The target is a histidine kinase from Flavobacteriaceae, possibly a single domain of it.

Target sequence: MTDLTIFYTDDDEDDLNIFTDAVESIPEKIQLLTYTGGEKLLDAIYNPPPTPHMVFLDLNMPGKNGFDVLSELRNSGENNIPVIIFSTSSEPGIIEKCRFLGANLFITKPILMKDIVKSIQHALAINWKEFVPNSNNFVYKA

Starting minibinder sequence: MSTKKEIKLIEAQLRLLKRYMKKYIKKYKKGGENKKEFRKFFKKIYKLYKKTRKELKKAKKKQ

Backbone model:
Amino acid sequence: MTDLTIFYTDDDEDDLNIFTDAVESIPEKIQLLTYTGGEKLLDAIYNPPPTPHMVFLDLNMPGKNGFDVLSELRNSGENNIPVIIFSTSSEPGIIEKCRFLGANLFITKPILMKDIVKSIQHALAINWKEFVPNSNNFVYKA
Amino acid sequence: MSTKKEIKLIEAQLRLLKRYMKKYIKKYKKGGENKKEFRKFFKKIYKLYKKTRKELKKAKKKQ
């Protein structure tokens, strides 16, 4: 049985470690791969195995930022991978831009570990083949 | 959840709270129009940090 594979990209090592700890607390078997930049994430996606079942993506990274990564993915042959934005921002303009660019879900980074865990579990429970983002379901708050 | 997993999650919670406390004390020291808001948020996080430290101590006693 193949484990679920999650890619997470964030230039902040502490945020990567926090996300890793959250994933480890989840009972499902998950292969988590973390990347410190958008170019490294794209290289990994374009050079499987593994192929991610979903990608958690920070917006603010040096070089190729989260918007750049999202745009490139949606214009590539890998345009159906679910992308979850995982950001400290809650500005409506940023949220709308992410939805327009083709992100599947937007999560504002919580301050409680239990809420980070709940956020990951929410994304794991979505049937992405049937999920259509709209103004009511695009933003998840744990 | 095992006691070892519980402790690990509580320790991660402490790291997250420390990160936010460091961020907002830096913002408070820089000053500006939002100084009062930064202080209020820091106090909220600090209260949660103290509570989380007590949880860690209790969980380690179970080990």

However plausible they look, all structures and binding effects here are computed predictions, not measurements.

Step 1. Consider K5F/L9V. Relative to the starting binder, predicted affinity is lowered. On the binder's first helix, K5 has no steady partner and L9 rests against target S25. The variant cannot be placed reliably on the target, so its contacts are unknown. Valine may be too short to reach S25, but either mutation could be responsible. The starting design remains the current lead.

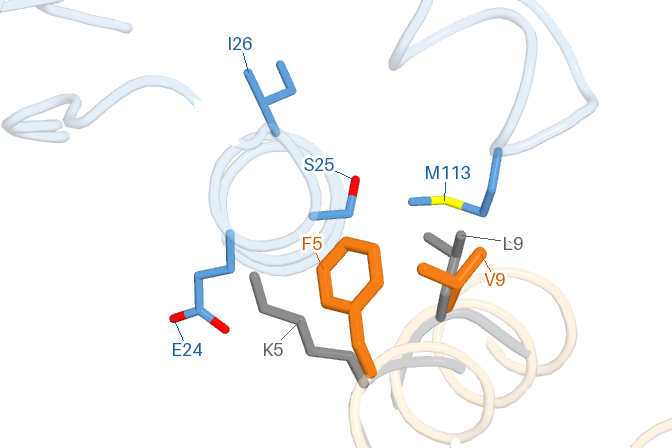
K5F/L9V laid onto the earlier pose near target E24, S25, I26 and M113, with old side chains gray, new ones orange and target residues blue. Each close-up shows one of several predicted models, with close polar atoms joined by dashes; the text follows the consensus of the predictions, so the two can differ.

Step 2. Predicted affinity class for L16I: compromised. Binder L16, on the first helix, lies against target I18 and I111, and with isoleucine no clear binding mode emerges. Size and hydrophobicity hardly change, which suggests that this patch is sensitive to where the side chain branches.

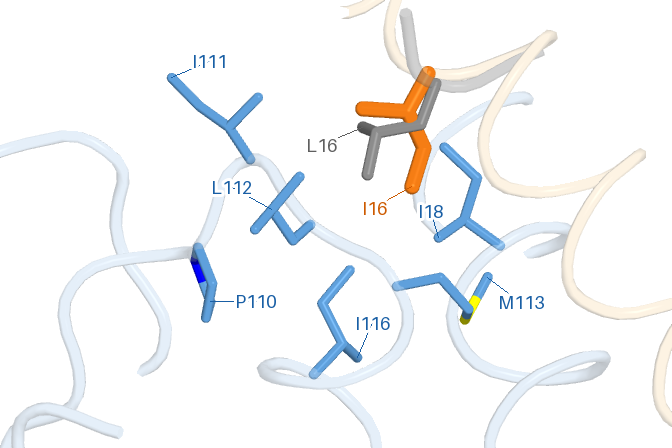
L16I beside target I18, I111 and neighboring residues.

Step 3. With L9D, the modelled complex seems more loosely bound. Leucine meets target S25, whereas the aspartate variant has no dependable placement. A negative charge is probably unwelcome so near target D21, and nonpolar surface is lost as well.

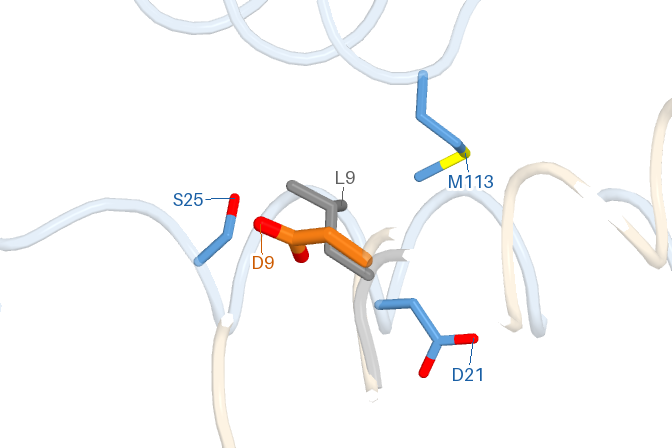
L9D laid onto the earlier pose, with target D21, S25 and M113.

Step 4. I'd call R15K a predicted loser for binding the target. Binder R15 forms a salt bridge with target D21. Lysine keeps the charge, yet the docking becomes uncertain, so arginine's reach or its broad hydrogen-bonding group may matter here.

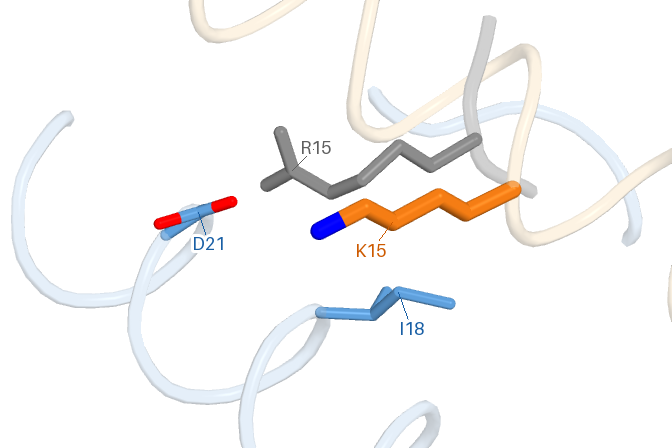
R15K with target I18 and D21.

Step 5. Consider L17K/F41Q. Against the current lead, computed affinity drops. Binder L17 and F41, on the first and second helices respectively, only graze target I111, and the variant's position is unresolved. Polar replacements might disturb the hydrophobic edge of the interface or the packing between the helices.

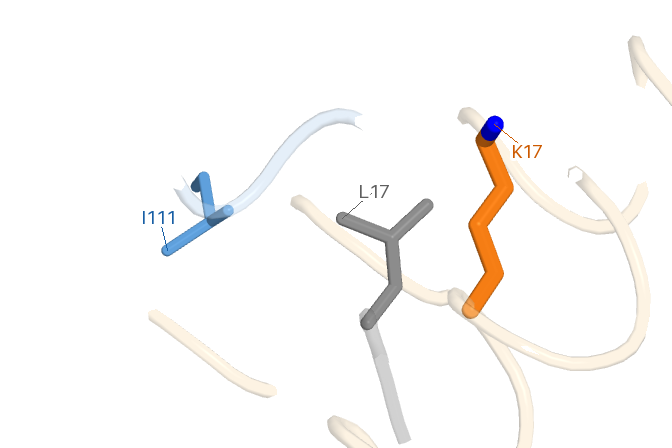
L17K with target I111.

Step 6. Expected affinity class for Q13W/R19N: compromised. Binder Q13 hydrogen-bonds to the backbone of target I111 and M113, while R19 pairs with target D12 and D15. No trustworthy complex results. Tryptophan cannot copy glutamine's amide and asparagine lacks arginine's charge, so either loss could account for this.

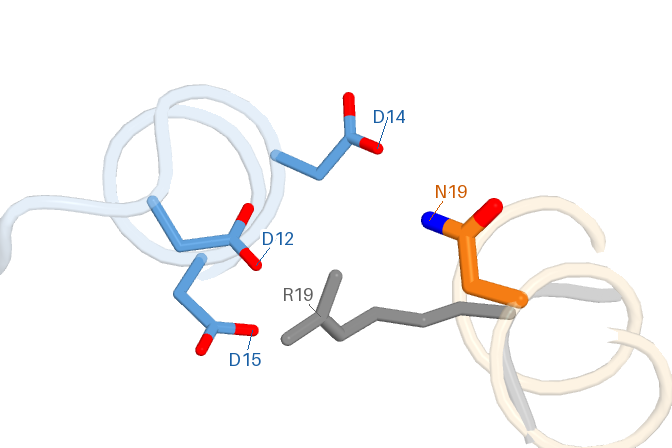
R19N laid onto the earlier pose, with target D12, D14 and D15.

Step 7. With A12L/L16V/R19K/I45W, the predicted complex seems looser. In the current lead, binder A12 fits against target D21 and M113, L16 and second-helix I45 meet target I111, and R19 bridges to target D12 and D15. The variant has no settled arrangement. Crowding by leucine or tryptophan and a gap left by valine are all possible, but no single mutation can be blamed.

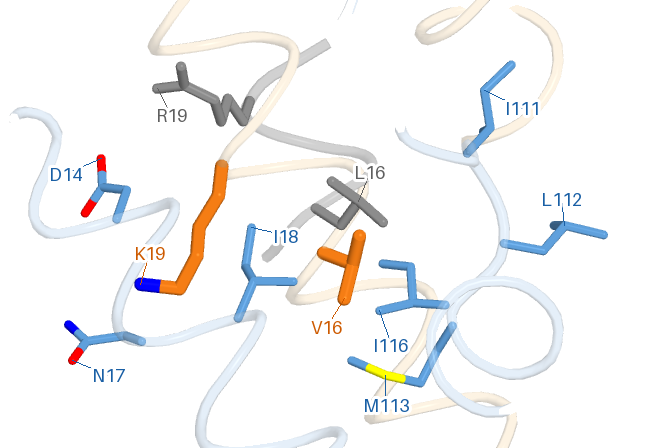
L16V/R19K with target residues including D14, I18 and I111.

Step 8. I'd call L17F a winner for predicted binding. Binder L17 only brushes target I111, whereas phenylalanine settles against target L112. Binder L48 gives up its own contact with L112 in the exchange. The larger ring probably covers this hydrophobic loop better. The L17F variant becomes the current lead.

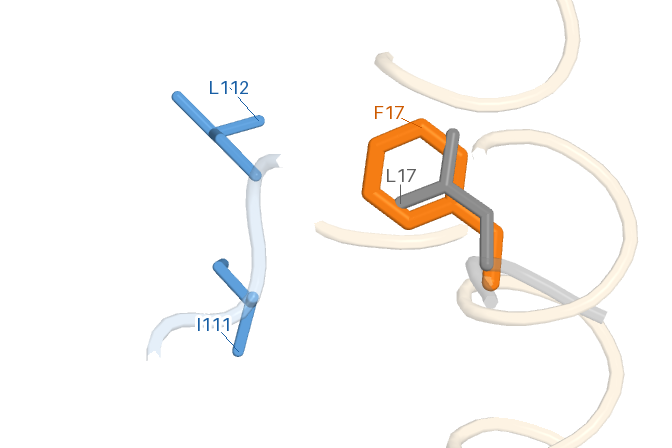
L17F with target I111 and L112.

Step 9. Consider K5Y. Relative to the current lead, predicted affinity is lowered. Lysine and tyrosine both make only glancing contact with target E24, so the contacts do not explain the result. Losing a positive charge near that glutamate may contribute.

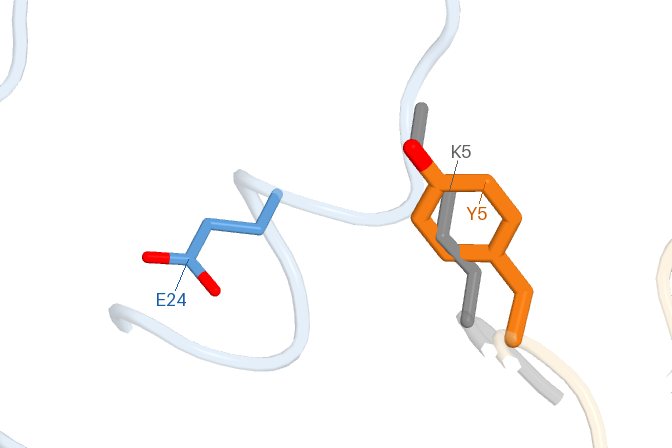
K5Y with target E24.

Step 10. Predicted affinity class for K5R/L16E/Y20M/I45M: severely compromised. Binder L16 and Y20 cover target I111, with L16 also reaching target I18, while K5 and I45 are marginal. The variant's contacts cannot be assigned. A carboxylate in the hydrophobic patch is a likely cost, though it is not tested alone.

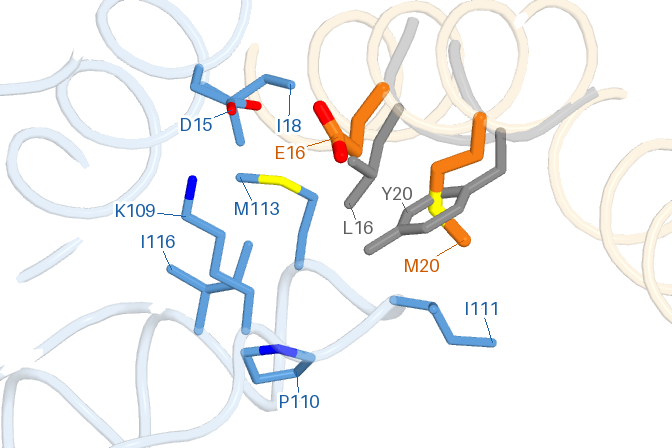
L16E/Y20M laid onto the earlier pose, with target residues including D15, I18, K109 and I111.

Step 11. With K5R/L9E/Q13F/F17K, the modelled complex seems far more loosely bound. Binder K5 contributes little contact, but L9 lies on target S25 and M113, Q13 bonds to the target loop's backbone, and F17 covers target L112. No convincing pose remains, plausibly because nonpolar contacts turn into charges just as the hydrogen-bonding amide disappears.

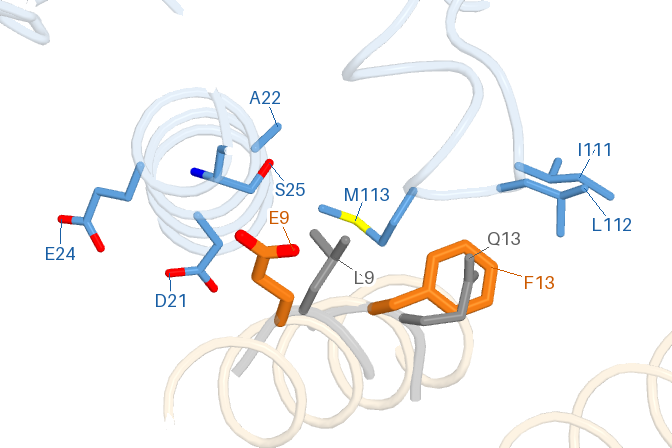
L9E/Q13F laid onto the earlier pose, with target residues including D21, S25, L112 and M113.

Step 12. I'd call K5M/R19K/R53Q/K54V a big winner for predicted binding. Where binder K5 skims target E24, the flexible, nonpolar M5 lies along E24 and S25. Binder K19 keeps the salt bridges to target D12 and D15, and L9 loses its contact with target M113. Positions 53 and 54, on the second helix, have no steady target partner before or after. This step alone cannot divide the credit, and all four mutations pass into the current lead.

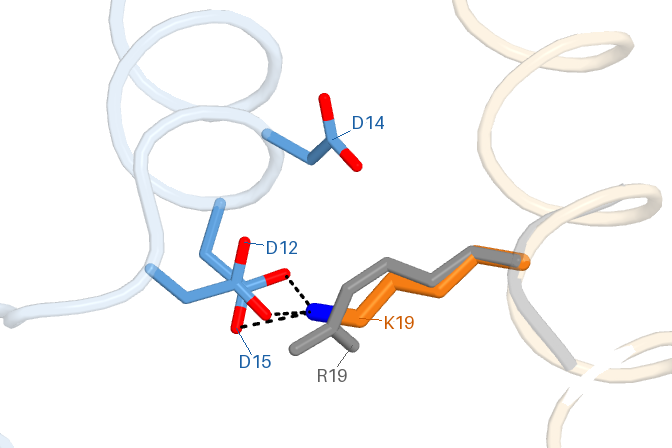
R19K with target D12, D14 and D15.

Step 13. Consider F42Y/K61A. Relative to the current lead, computed affinity is raised. Neither second-helix position holds a lasting contact with the target in either design, so the contacts offer no explanation. An indirect effect on the binder's fold is possible. Both mutations are carried forward.

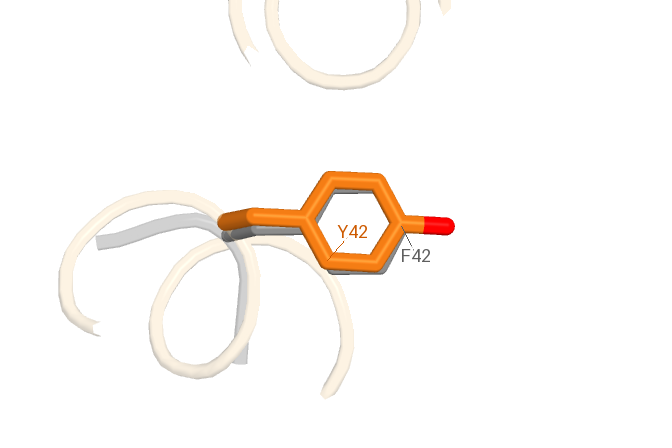
F42Y, with no target residue near enough to draw.

Step 14. Expected affinity class for L9A/L16K/F17M/I45M: severely compromised. Binder L9 meets target S25, L16 meets I18 and I111, and F17 meets L112, while I45 just skirts I111. The variant cannot be positioned with confidence. A charge at 16 and smaller side chains at 9 and 17 may together undo the hydrophobic face.

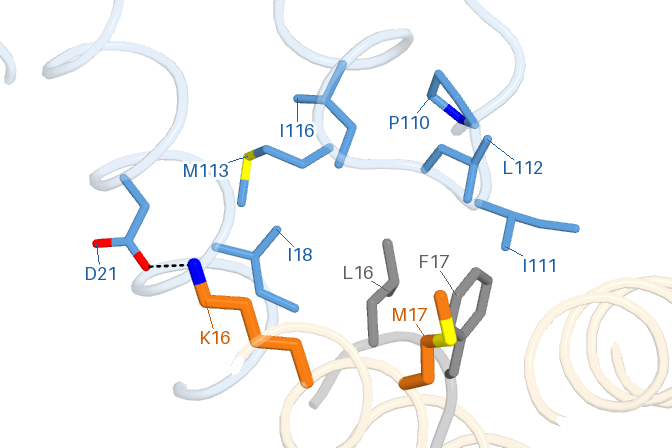
L16K/F17M with target residues including I18, I111 and L112.

Step 15. With Q13F, the predicted complex seems much looser. Glutamine hydrogen-bonds to the backbone of target I111 and M113 and nestles against L112 and M113. Phenylalanine keeps no steady contact, and the binder adopts a different pose. This single mutation suggests that the amide holds the binder in register with the loop, which a nonpolar ring cannot do.

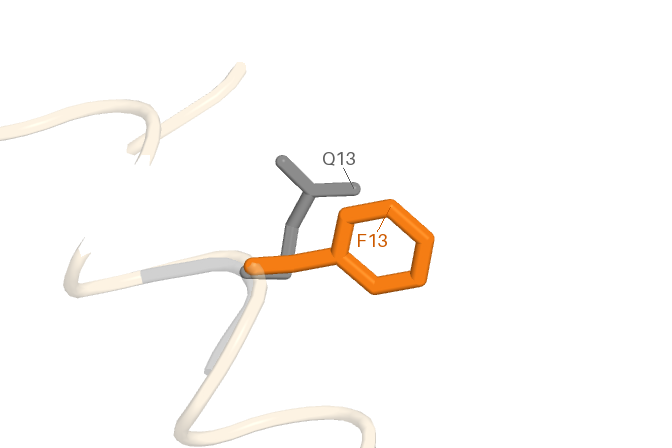
Q13F with the old binder laid onto the new pose and no target residue near enough to draw.

Step 16. I'd call M5V/A12N/K23R/F41Y a heavy loser for predicted binding. Binder N12 hydrogen-bonds to target D21, which alanine simply rests against, keeps M113 and adds I18. Position 23, previously unpaired, bonds to target T88. Binder Y20 gains a bond to the backbone of target K109, and L16 trades target I111 for M113.

Meanwhile, V5 loses target E24 and S25, Y41 loses a faint contact with target I111, L9 leaves S25, and the salt bridge from binder R15 to target D21 breaks. The new hydrogen bonds apparently do not repay the lost packing and charge pairing.

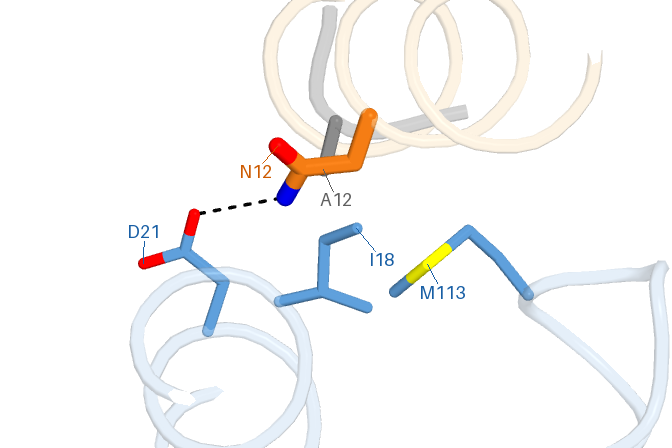
A12N with target I18, D21 and M113.

Step 17. Consider K19R. Relative to the current lead, predicted affinity is sharply lowered. Both side chains form salt bridges with target D12 and D15, and arginine even adds contact with D14, so the contacts do not account for the drop. The reversal does isolate one mutation from step 12, indicating that lysine matters in this background. K19 stays.

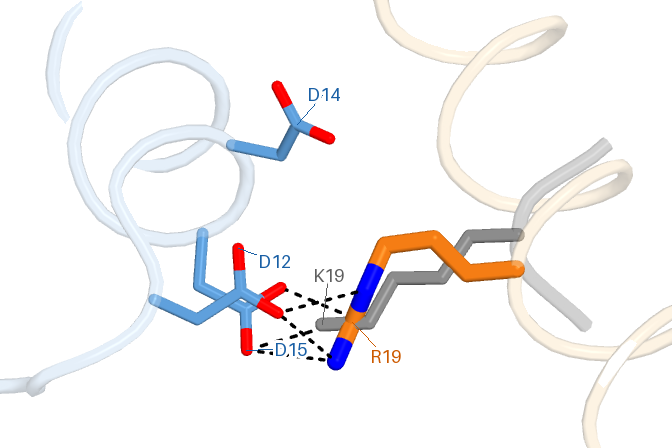
K19R with target D12, D14 and D15.

The best design overall is the one from step 13, carrying K5M/L17F/R19K/F42Y/R53Q/K54V/K61A. It is predicted to bind far better than the starting design, and its interface is modelled with confidence.

Final sequence: MSTKMEIKLIEAQLRLFKKYMKKYIKKYKKGGENKKEFRKFYKKIYKLYKKTQVELKKAKAKQ

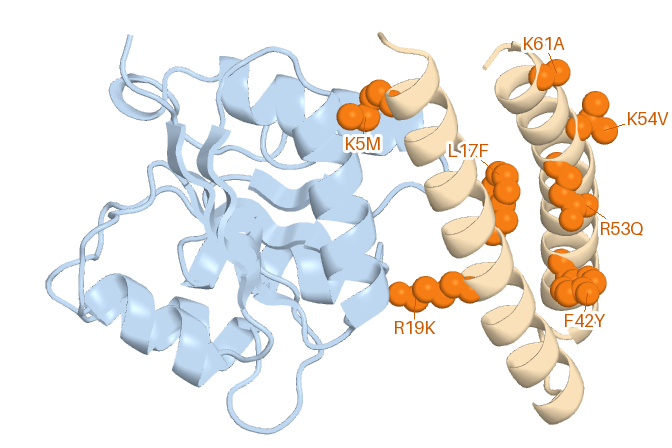
The whole final complex, with the target pale blue, the binder pale orange and side chains that differ from the start as orange spheres.

For this target, the predictions favor an interface carried by the binder's first helix, with a hydrophobic center flanked by positive charges. At the center, they favor glutamine at 13 for the backbone of target I111 and M113, leucine at 16 for target I18 and I111, and phenylalanine at 17 for target L112. Binder Y20 adds cover on I111, the small A12 fits against target D21 and M113, and the nonpolar M5 and L9 extend the contact to target S25, although Y20, A12 and M5 are never tested alone.

Around that center, binder K8 pairs with target D21 and E24, R15 with D21, and K19 with D12 and D15. The basic residues are not interchangeable, since the predictions prefer arginine at 15 and lysine at 19. They disfavor an acid at 9, isoleucine at 16, tyrosine in place of lysine at 5 and an aromatic ring at 13. They also disfavor the combinations that put a charge at 16 or 17, or that gain new hydrogen bonds at the expense of established contacts.